A leucine on a short stretch of helix is the landmark of this site on a DUF2478 domain-containing protein from unclassified Betaproteobacteria. A helical minibinder of 91 residues is modelled against it. All structures and binding effects here come from computation, not measurement.

Target sequence: MEGDIMKRKFQLLPGVVQVSLEHGETPVDIVPVLSDAAKLARAKRRQDLLVVSGLGDPATSQAVSTAIEEIYALGAPPPFRIAFVACMLPQYNVYHFAERYAQRFGIVAKVLVSLRDAKDWLGLREDLRSAVVQR

Starting binder: SEKEEAEKRFLKFLLKELKKNGFSKEQIKIVIEIFKNLFRALFEGDEEAEFKAFDLFKELKPSLNESFLEAFFKLYFQFQEYVDAFKEEQQ

That leucine, the target's Leu89, meets the binder's Leu38, Phe54, Phe57, Phe72, Phe73 and Tyr76. Nearby, the target's Tyr92, Asn93, His96 and Arg100 lie in helix, while its Met88 and Val113 lie in loops. Each variant is built on, and compared with, the best design so far: the incumbent.

## Variant 1: positions 64 and 73

Swapping Leu64 to Val and Phe73 to Met renders the binder far less sticky in the prediction. Leu64, in a loop, only grazes the target's Tyr92, whereas Phe73 on helix 4 rests against its Leu89, Tyr92 and Asn93. The variant has no reliable pose, and neither swap can be singled out.

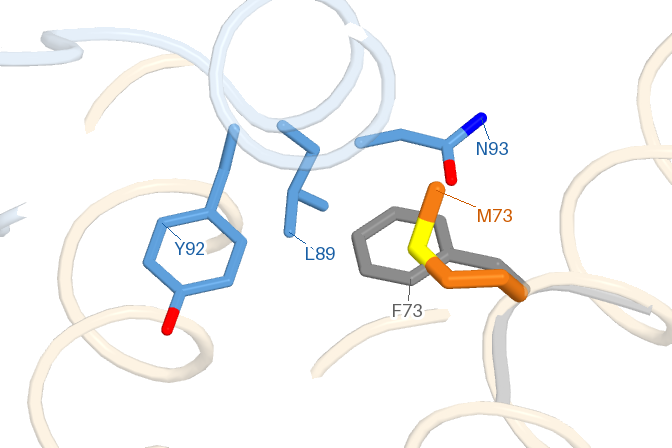
Phe73 to Met, overlaid on the incumbent's pose near Leu89, Tyr92 and Asn93, with the old side chain gray, the new one orange and target residues blue. The close-ups each come from a single predicted structure, whose polar contacts are dashed; only those that persist from model to model count as bonds in the text.

## Variant 2: positions 58 and 64

After Lys58 to Met and Leu64 to Phe, predicted binding deteriorates. Met58 on helix 3 leans on the target's Val113 as the lysine does, and Phe64 still just brushes the target's Tyr92. A positive charge is gone, but the contacts do not explain the decline.

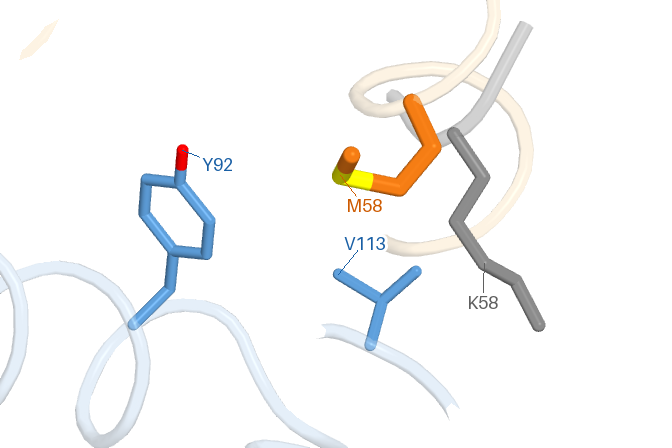
Lys58 to Met, with the target's Tyr92 and Val113.

## Variant 3: positions 54 and 61

The computed effect of Phe54 to His and Lys61 to Ile is strongly unfavorable. Phe54 on helix 3 covers the target's Ala86, Cys87, Met88, Leu89 and Val113, and Lys61 forms a salt bridge with its Asp117. No credible pose emerges, perhaps because polar histidine suits that greasy patch poorly.

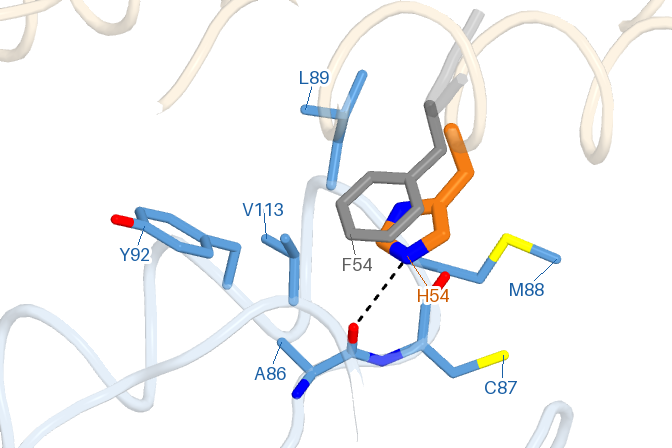
Phe54 to His, beside the target's Ala86 through Leu89, Tyr92 and Val113.

## Variant 4: positions 38 and 66

Given Leu38 to Phe and Glu66 to Thr, the model expects diminished binding. Leu38 on helix 2 touches the target's Leu89, but Phe38 finds no steady partner. Glu66 hydrogen-bonds to the target's His96 and pairs with its Arg100; short, neutral Thr66 instead meets its Gln62, with the binder docked differently. Either loss could contribute.

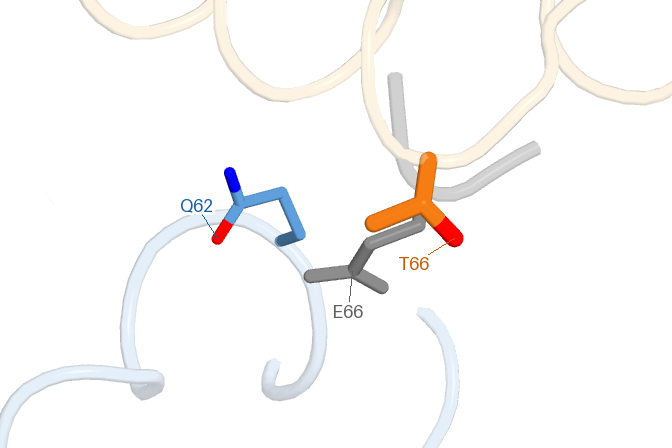
Glu66 to Thr near the target's Gln62, with the old binder overlaid on the new pose.

## Variant 5: positions 69 and 76

For Leu69 to Asp and Tyr76 to Phe, the call is that predicted binding is down. Leu69 on helix 4 lies against the target's Tyr92 and His96, while Asp69 hardly reaches His96. Phe76 keeps the tyrosine's contact with the target's Leu89 and adds its Pro90 and Asn93, although the binder's Phe73 slips off Leu89. Replacing nonpolar packing with a short carboxylate is the likelier cost.

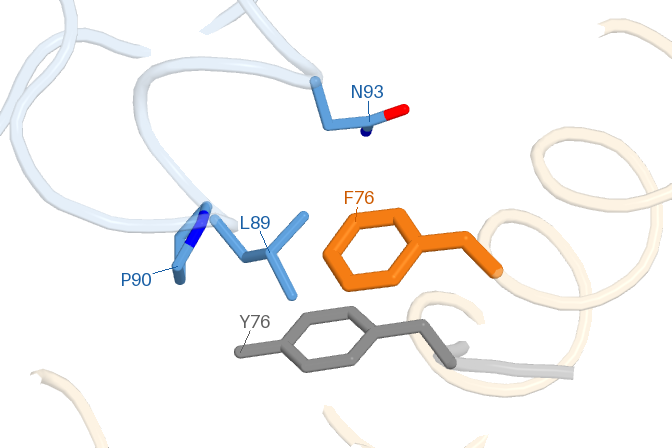
Tyr76 to Phe, with the target's Leu89, Pro90 and Asn93.

## Variant 6: positions 57 and 66

Phe57 to Val with Glu66 to Ser makes the modelled binder much less sticky. Phe57 on helix 3 spans the target's Leu89 and Tyr92, and Glu66 engages its His96 and Arg100. The smaller replacements probably cannot reach these partners, and no dependable pose is found.

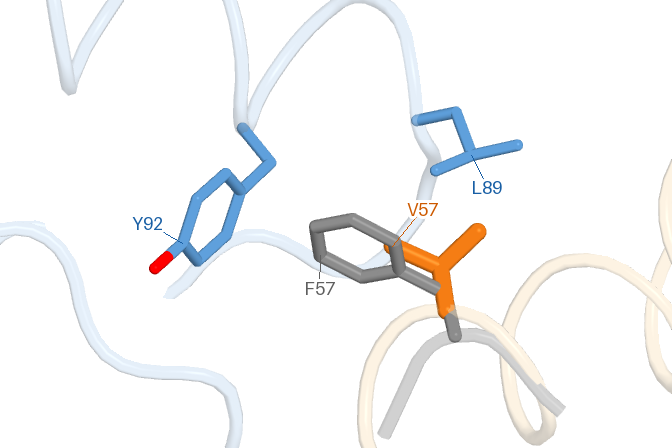
Phe57 to Val, overlaid on the incumbent's pose beside the target's Leu89 and Tyr92.

## Variant 7: positions 51 and 73

Predicted binding deteriorates sharply after Phe51 to Met and Phe73 to Trp. Phe51 on helix 3 contacts the target's Leu55, and Phe73 sits by its Leu89, Tyr92 and Asn93. Tryptophan may be too bulky there, though without a trustworthy pose this remains a guess.

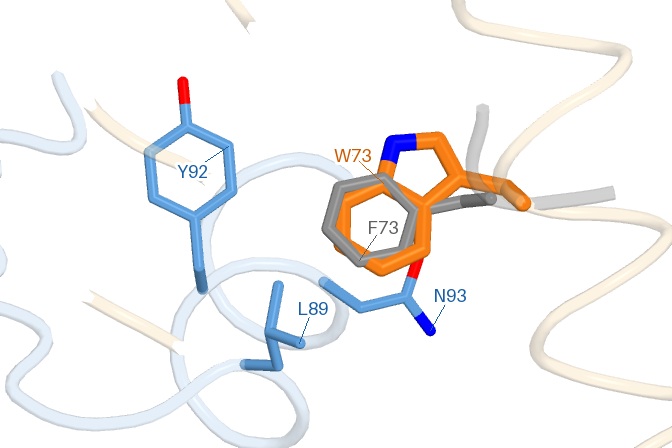
Phe73 to Trp, with the target's Leu89, Tyr92 and Asn93.

## Variant 8: positions 54 and 58

Phe54 to Ile and Lys58 to Tyr have a very unfavorable computed effect. Both original residues touch the target's Val113, and the variant has no convincing pose. Isoleucine is hydrophobic but branched, so it may fail to cover the patch as a flat ring does; the bulk of Tyr58 could also interfere.

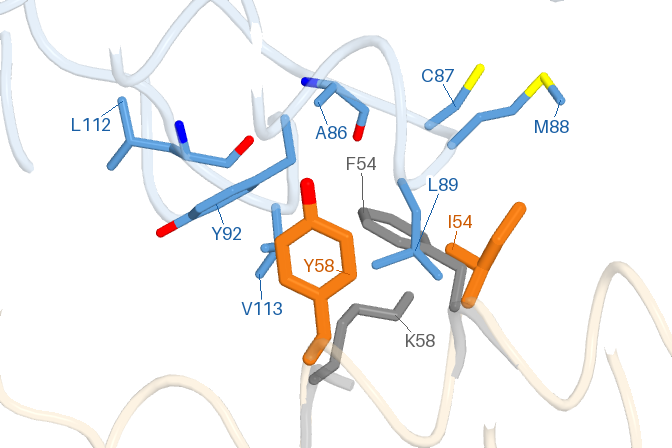
Phe54 to Ile and Lys58 to Tyr, overlaid on the incumbent's pose near the target's Ala86 through Leu89, Tyr92, Leu112 and Val113.

## Variant 9: positions 50 and 61

Given Glu50 to Gln and Lys61 to Val, the model expects improved binding. Gln50 touches the target's Met88 more lightly than the glutamate does. Val61 gives up the salt bridge to the target's Asp117 and settles against its Tyr92. Exposed salt bridges often contribute little, so nonpolar packing may be the better bargain, though removing the charge at position 50 could also help. This variant becomes the incumbent.

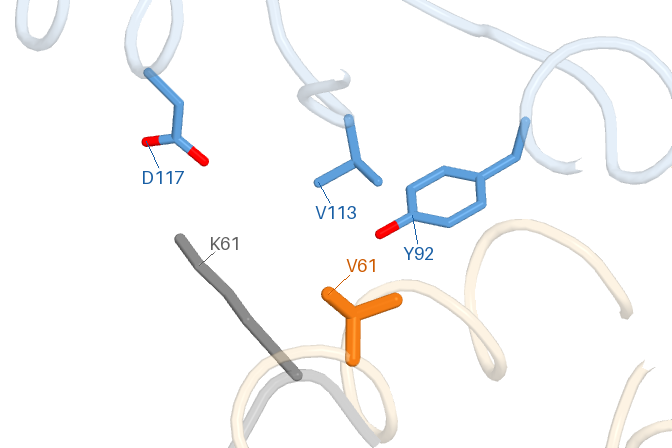
Lys61 to Val, with the target's Tyr92, Val113 and Asp117.

## Variant 10: positions 53 and 69

With Ala53 to Tyr and Leu69 to Ile, predicted binding is far down. Ala53 on helix 3 has no lasting target contact, while Leu69 meets the target's Tyr92 and His96. No reliable pose results. A large ring might crowd the binder's own helices, or isoleucine's branching might spoil the fit.

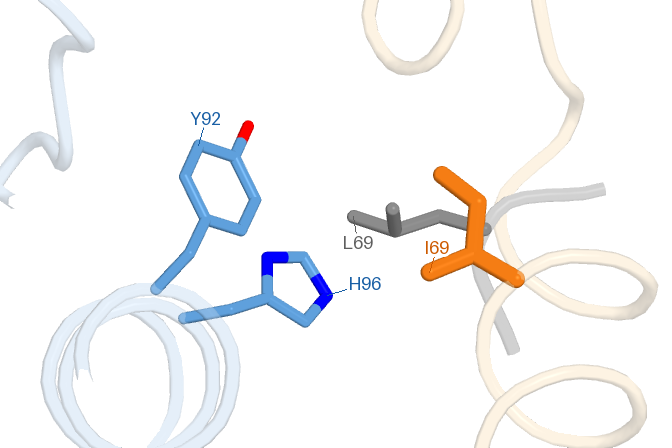
Leu69 to Ile, overlaid on the incumbent's pose beside the target's Tyr92 and His96.

## Variant 11: positions 73 and 76

Phe73 to His and Tyr76 to Phe leave the binder far less sticky in the model. Both original rings adjoin the target's Leu89, and the variant cannot be placed with confidence. Histidine brings polar nitrogens to this nonpolar contact, plausibly a greater disturbance than removing a hydroxyl.

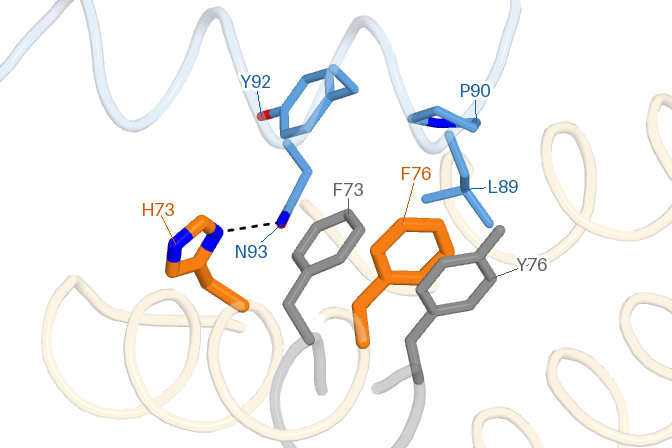
Phe73 to His and Tyr76 to Phe, with the target's Leu89, Pro90, Tyr92 and Asn93.

## Variant 12: positions 72 and 77

After Phe72 to Tyr and Phe77 to Trp, computed binding deteriorates severely. On helix 4, Phe72 presses on the target's Leu89 and Phe77 skims its Asn93. Both swaps add bulk and a polar group, which may not fit, but there is no credible pose to inspect.

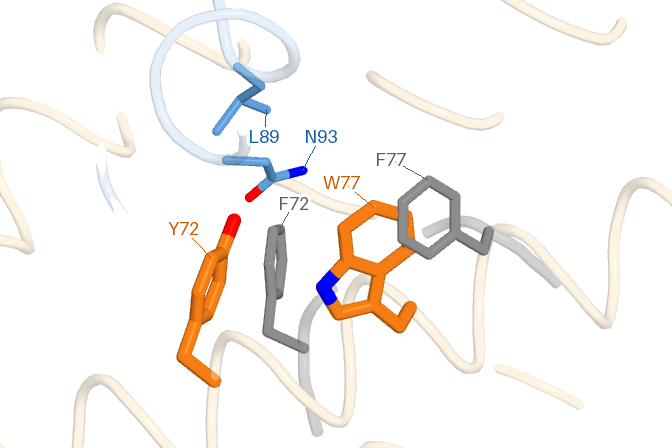
Phe72 to Tyr and Phe77 to Trp, with the target's Leu89 and Asn93.

## Variant 13: positions 51 and 58

The predicted effect of Phe51 to Thr and Lys58 to Arg is favorable. Thr51 loses the contact with the target's Leu55. Arg58 keeps the packing against the target's Val113 and adds a hydrogen bond to that residue's backbone, a natural role for arginine's long, donor-rich side chain. That bond may explain the gain, though it is not tested alone. Both swaps join the incumbent.

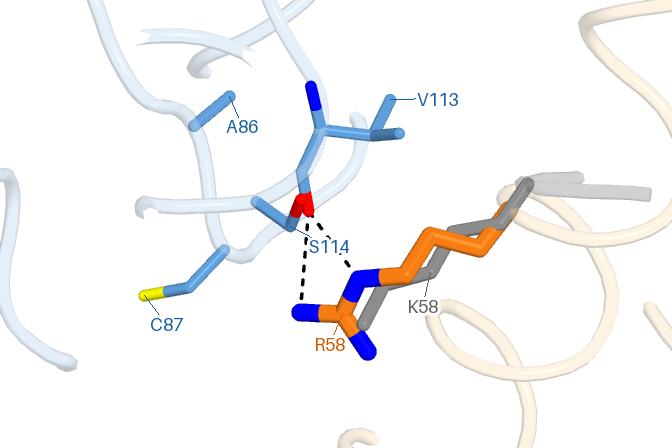
Lys58 to Arg, with the target's Ala86, Cys87, Val113 and Ser114.

## Variant 14: positions 73 and 77

Given Phe73 to Met and Phe77 to Ser, the model expects improved binding. Met73 leaves the target's Leu89, retains its Tyr92 and Asn93, and reaches its His96. Ser77 grazes Asn93, where Phe77 has no steady contact in the incumbent.

Elsewhere, the binder's Glu70 takes over the hydrogen bond to His96 from Glu66, which also loses the target's Arg100. The binder's Leu69 leaves His96, its Phe54 gains Tyr92, and its Gln50 settles on the target's Met88. Met73 also appears in variant 1, so its value seems to depend on context; perhaps a small residue at 77 lets helix 4 resettle. This is the new incumbent.

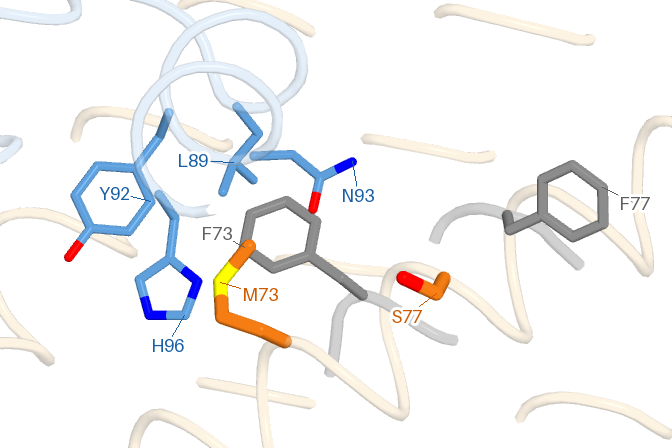
Phe73 to Met and Phe77 to Ser, with the target's Leu89, Tyr92, Asn93 and His96.

## Variant 15: positions 73 and 76

For Met73 to His and Tyr76 to Phe, predicted binding is sharply down. His73 still touches the target's Tyr92 and His96 and now hydrogen-bonds to its Asn93, but the binder's Leu69 loses Tyr92. Phe76 matches the tyrosine's current contacts with the target's Leu89, Pro90 and Asn93. The new bond apparently cannot make up for poorer nonpolar packing.

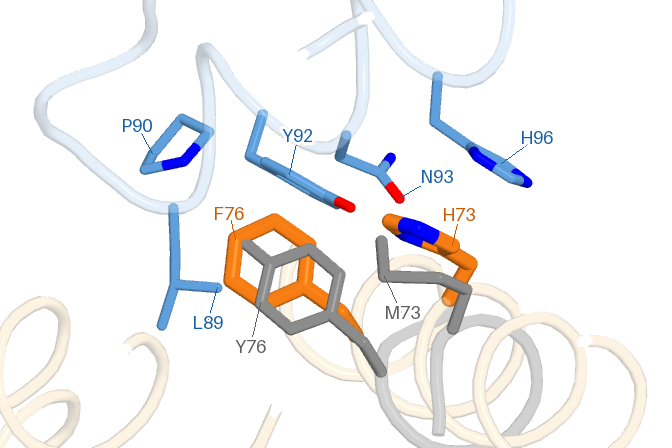
Met73 to His and Tyr76 to Phe, with the target's Leu89, Pro90, Tyr92, Asn93 and His96.

## Variant 16: positions 47 and 76

Glu47 to Lys and Tyr76 to Phe render the modelled binder about as sticky as before. Position 47 on helix 3 makes no steady target contact with either charge. Phe76 preserves the tyrosine's contacts, though the binder's Met73 loses the target's His96. The hydroxyl therefore seems dispensable, which points to His73 as the problem in variant 15. The incumbent stays.

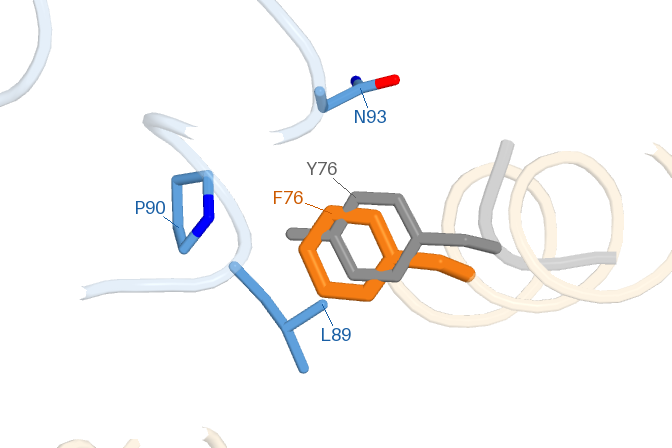
Tyr76 to Phe, beside the target's Leu89, Pro90 and Asn93.

## Variant 17: positions 58 and 73

After Arg58 to Gln and Met73 to His, predicted binding deteriorates greatly. Shorter glutamine may miss the arginine's bond to the backbone of the target's Val113, while histidine again replaces a nonpolar side chain beside its Tyr92, Asn93 and His96. No dependable pose remains to separate the two.

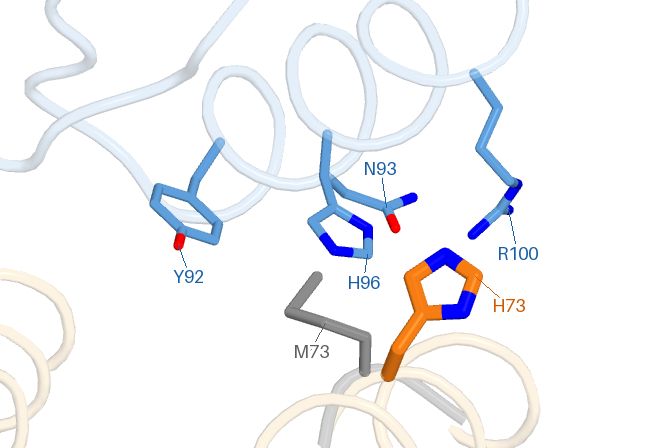
Met73 to His, overlaid on the incumbent's pose near the target's Tyr92, Asn93, His96 and Arg100.

## What the target favors

The best design is variant 14, predicted to bind far better than the start, with a confidently modelled interface. It carries Glu50 to Gln, Phe51 to Thr, Lys58 to Arg, Lys61 to Val, Phe73 to Met and Phe77 to Ser.

Final binder: SEKEEAEKRFLKFLLKELKKNGFSKEQIKIVIEIFKNLFRALFEGDEEAQTKAFDLFRELVPSLNESFLEAFMKLYSQFQEYVDAFKEEQQ

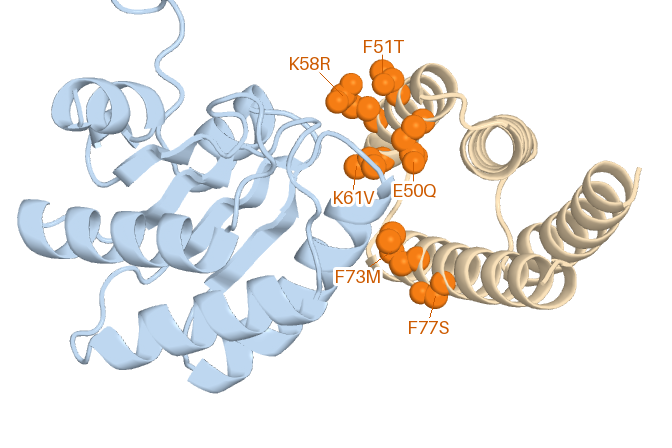
The final complex, with the target pale blue, the binder pale orange and side chains that differ from the start as orange spheres.

The predictions favor a hydrophobic cradle for the target's Leu89: binder Leu38 and aromatic rings at 54, 57, 72 and 76, with Phe54 also covering the neighboring loop and Val113. Against the target's Tyr92, they favor Leu69 and a flexible, nonpolar Met73 accompanied by a small Ser77.

Polar groups belong around the edge. The binder's Arg58 bonds to the backbone of the target's Val113, Glu70 engages its His96 and Arg100, and Gln80 bonds to its Asn93. Neutral residues at binder positions 50 and 61 are favored as a pair, and the contacts with the target's Leu55 and Asp117 appear expendable.

Because the swaps come in pairs, the cautions are inferences. The predictions argue most consistently against histidine at binder position 73, and also against shrinking the rings at 54 and 57, replacing Leu69, or enlarging the aromatic side chains of helix 4.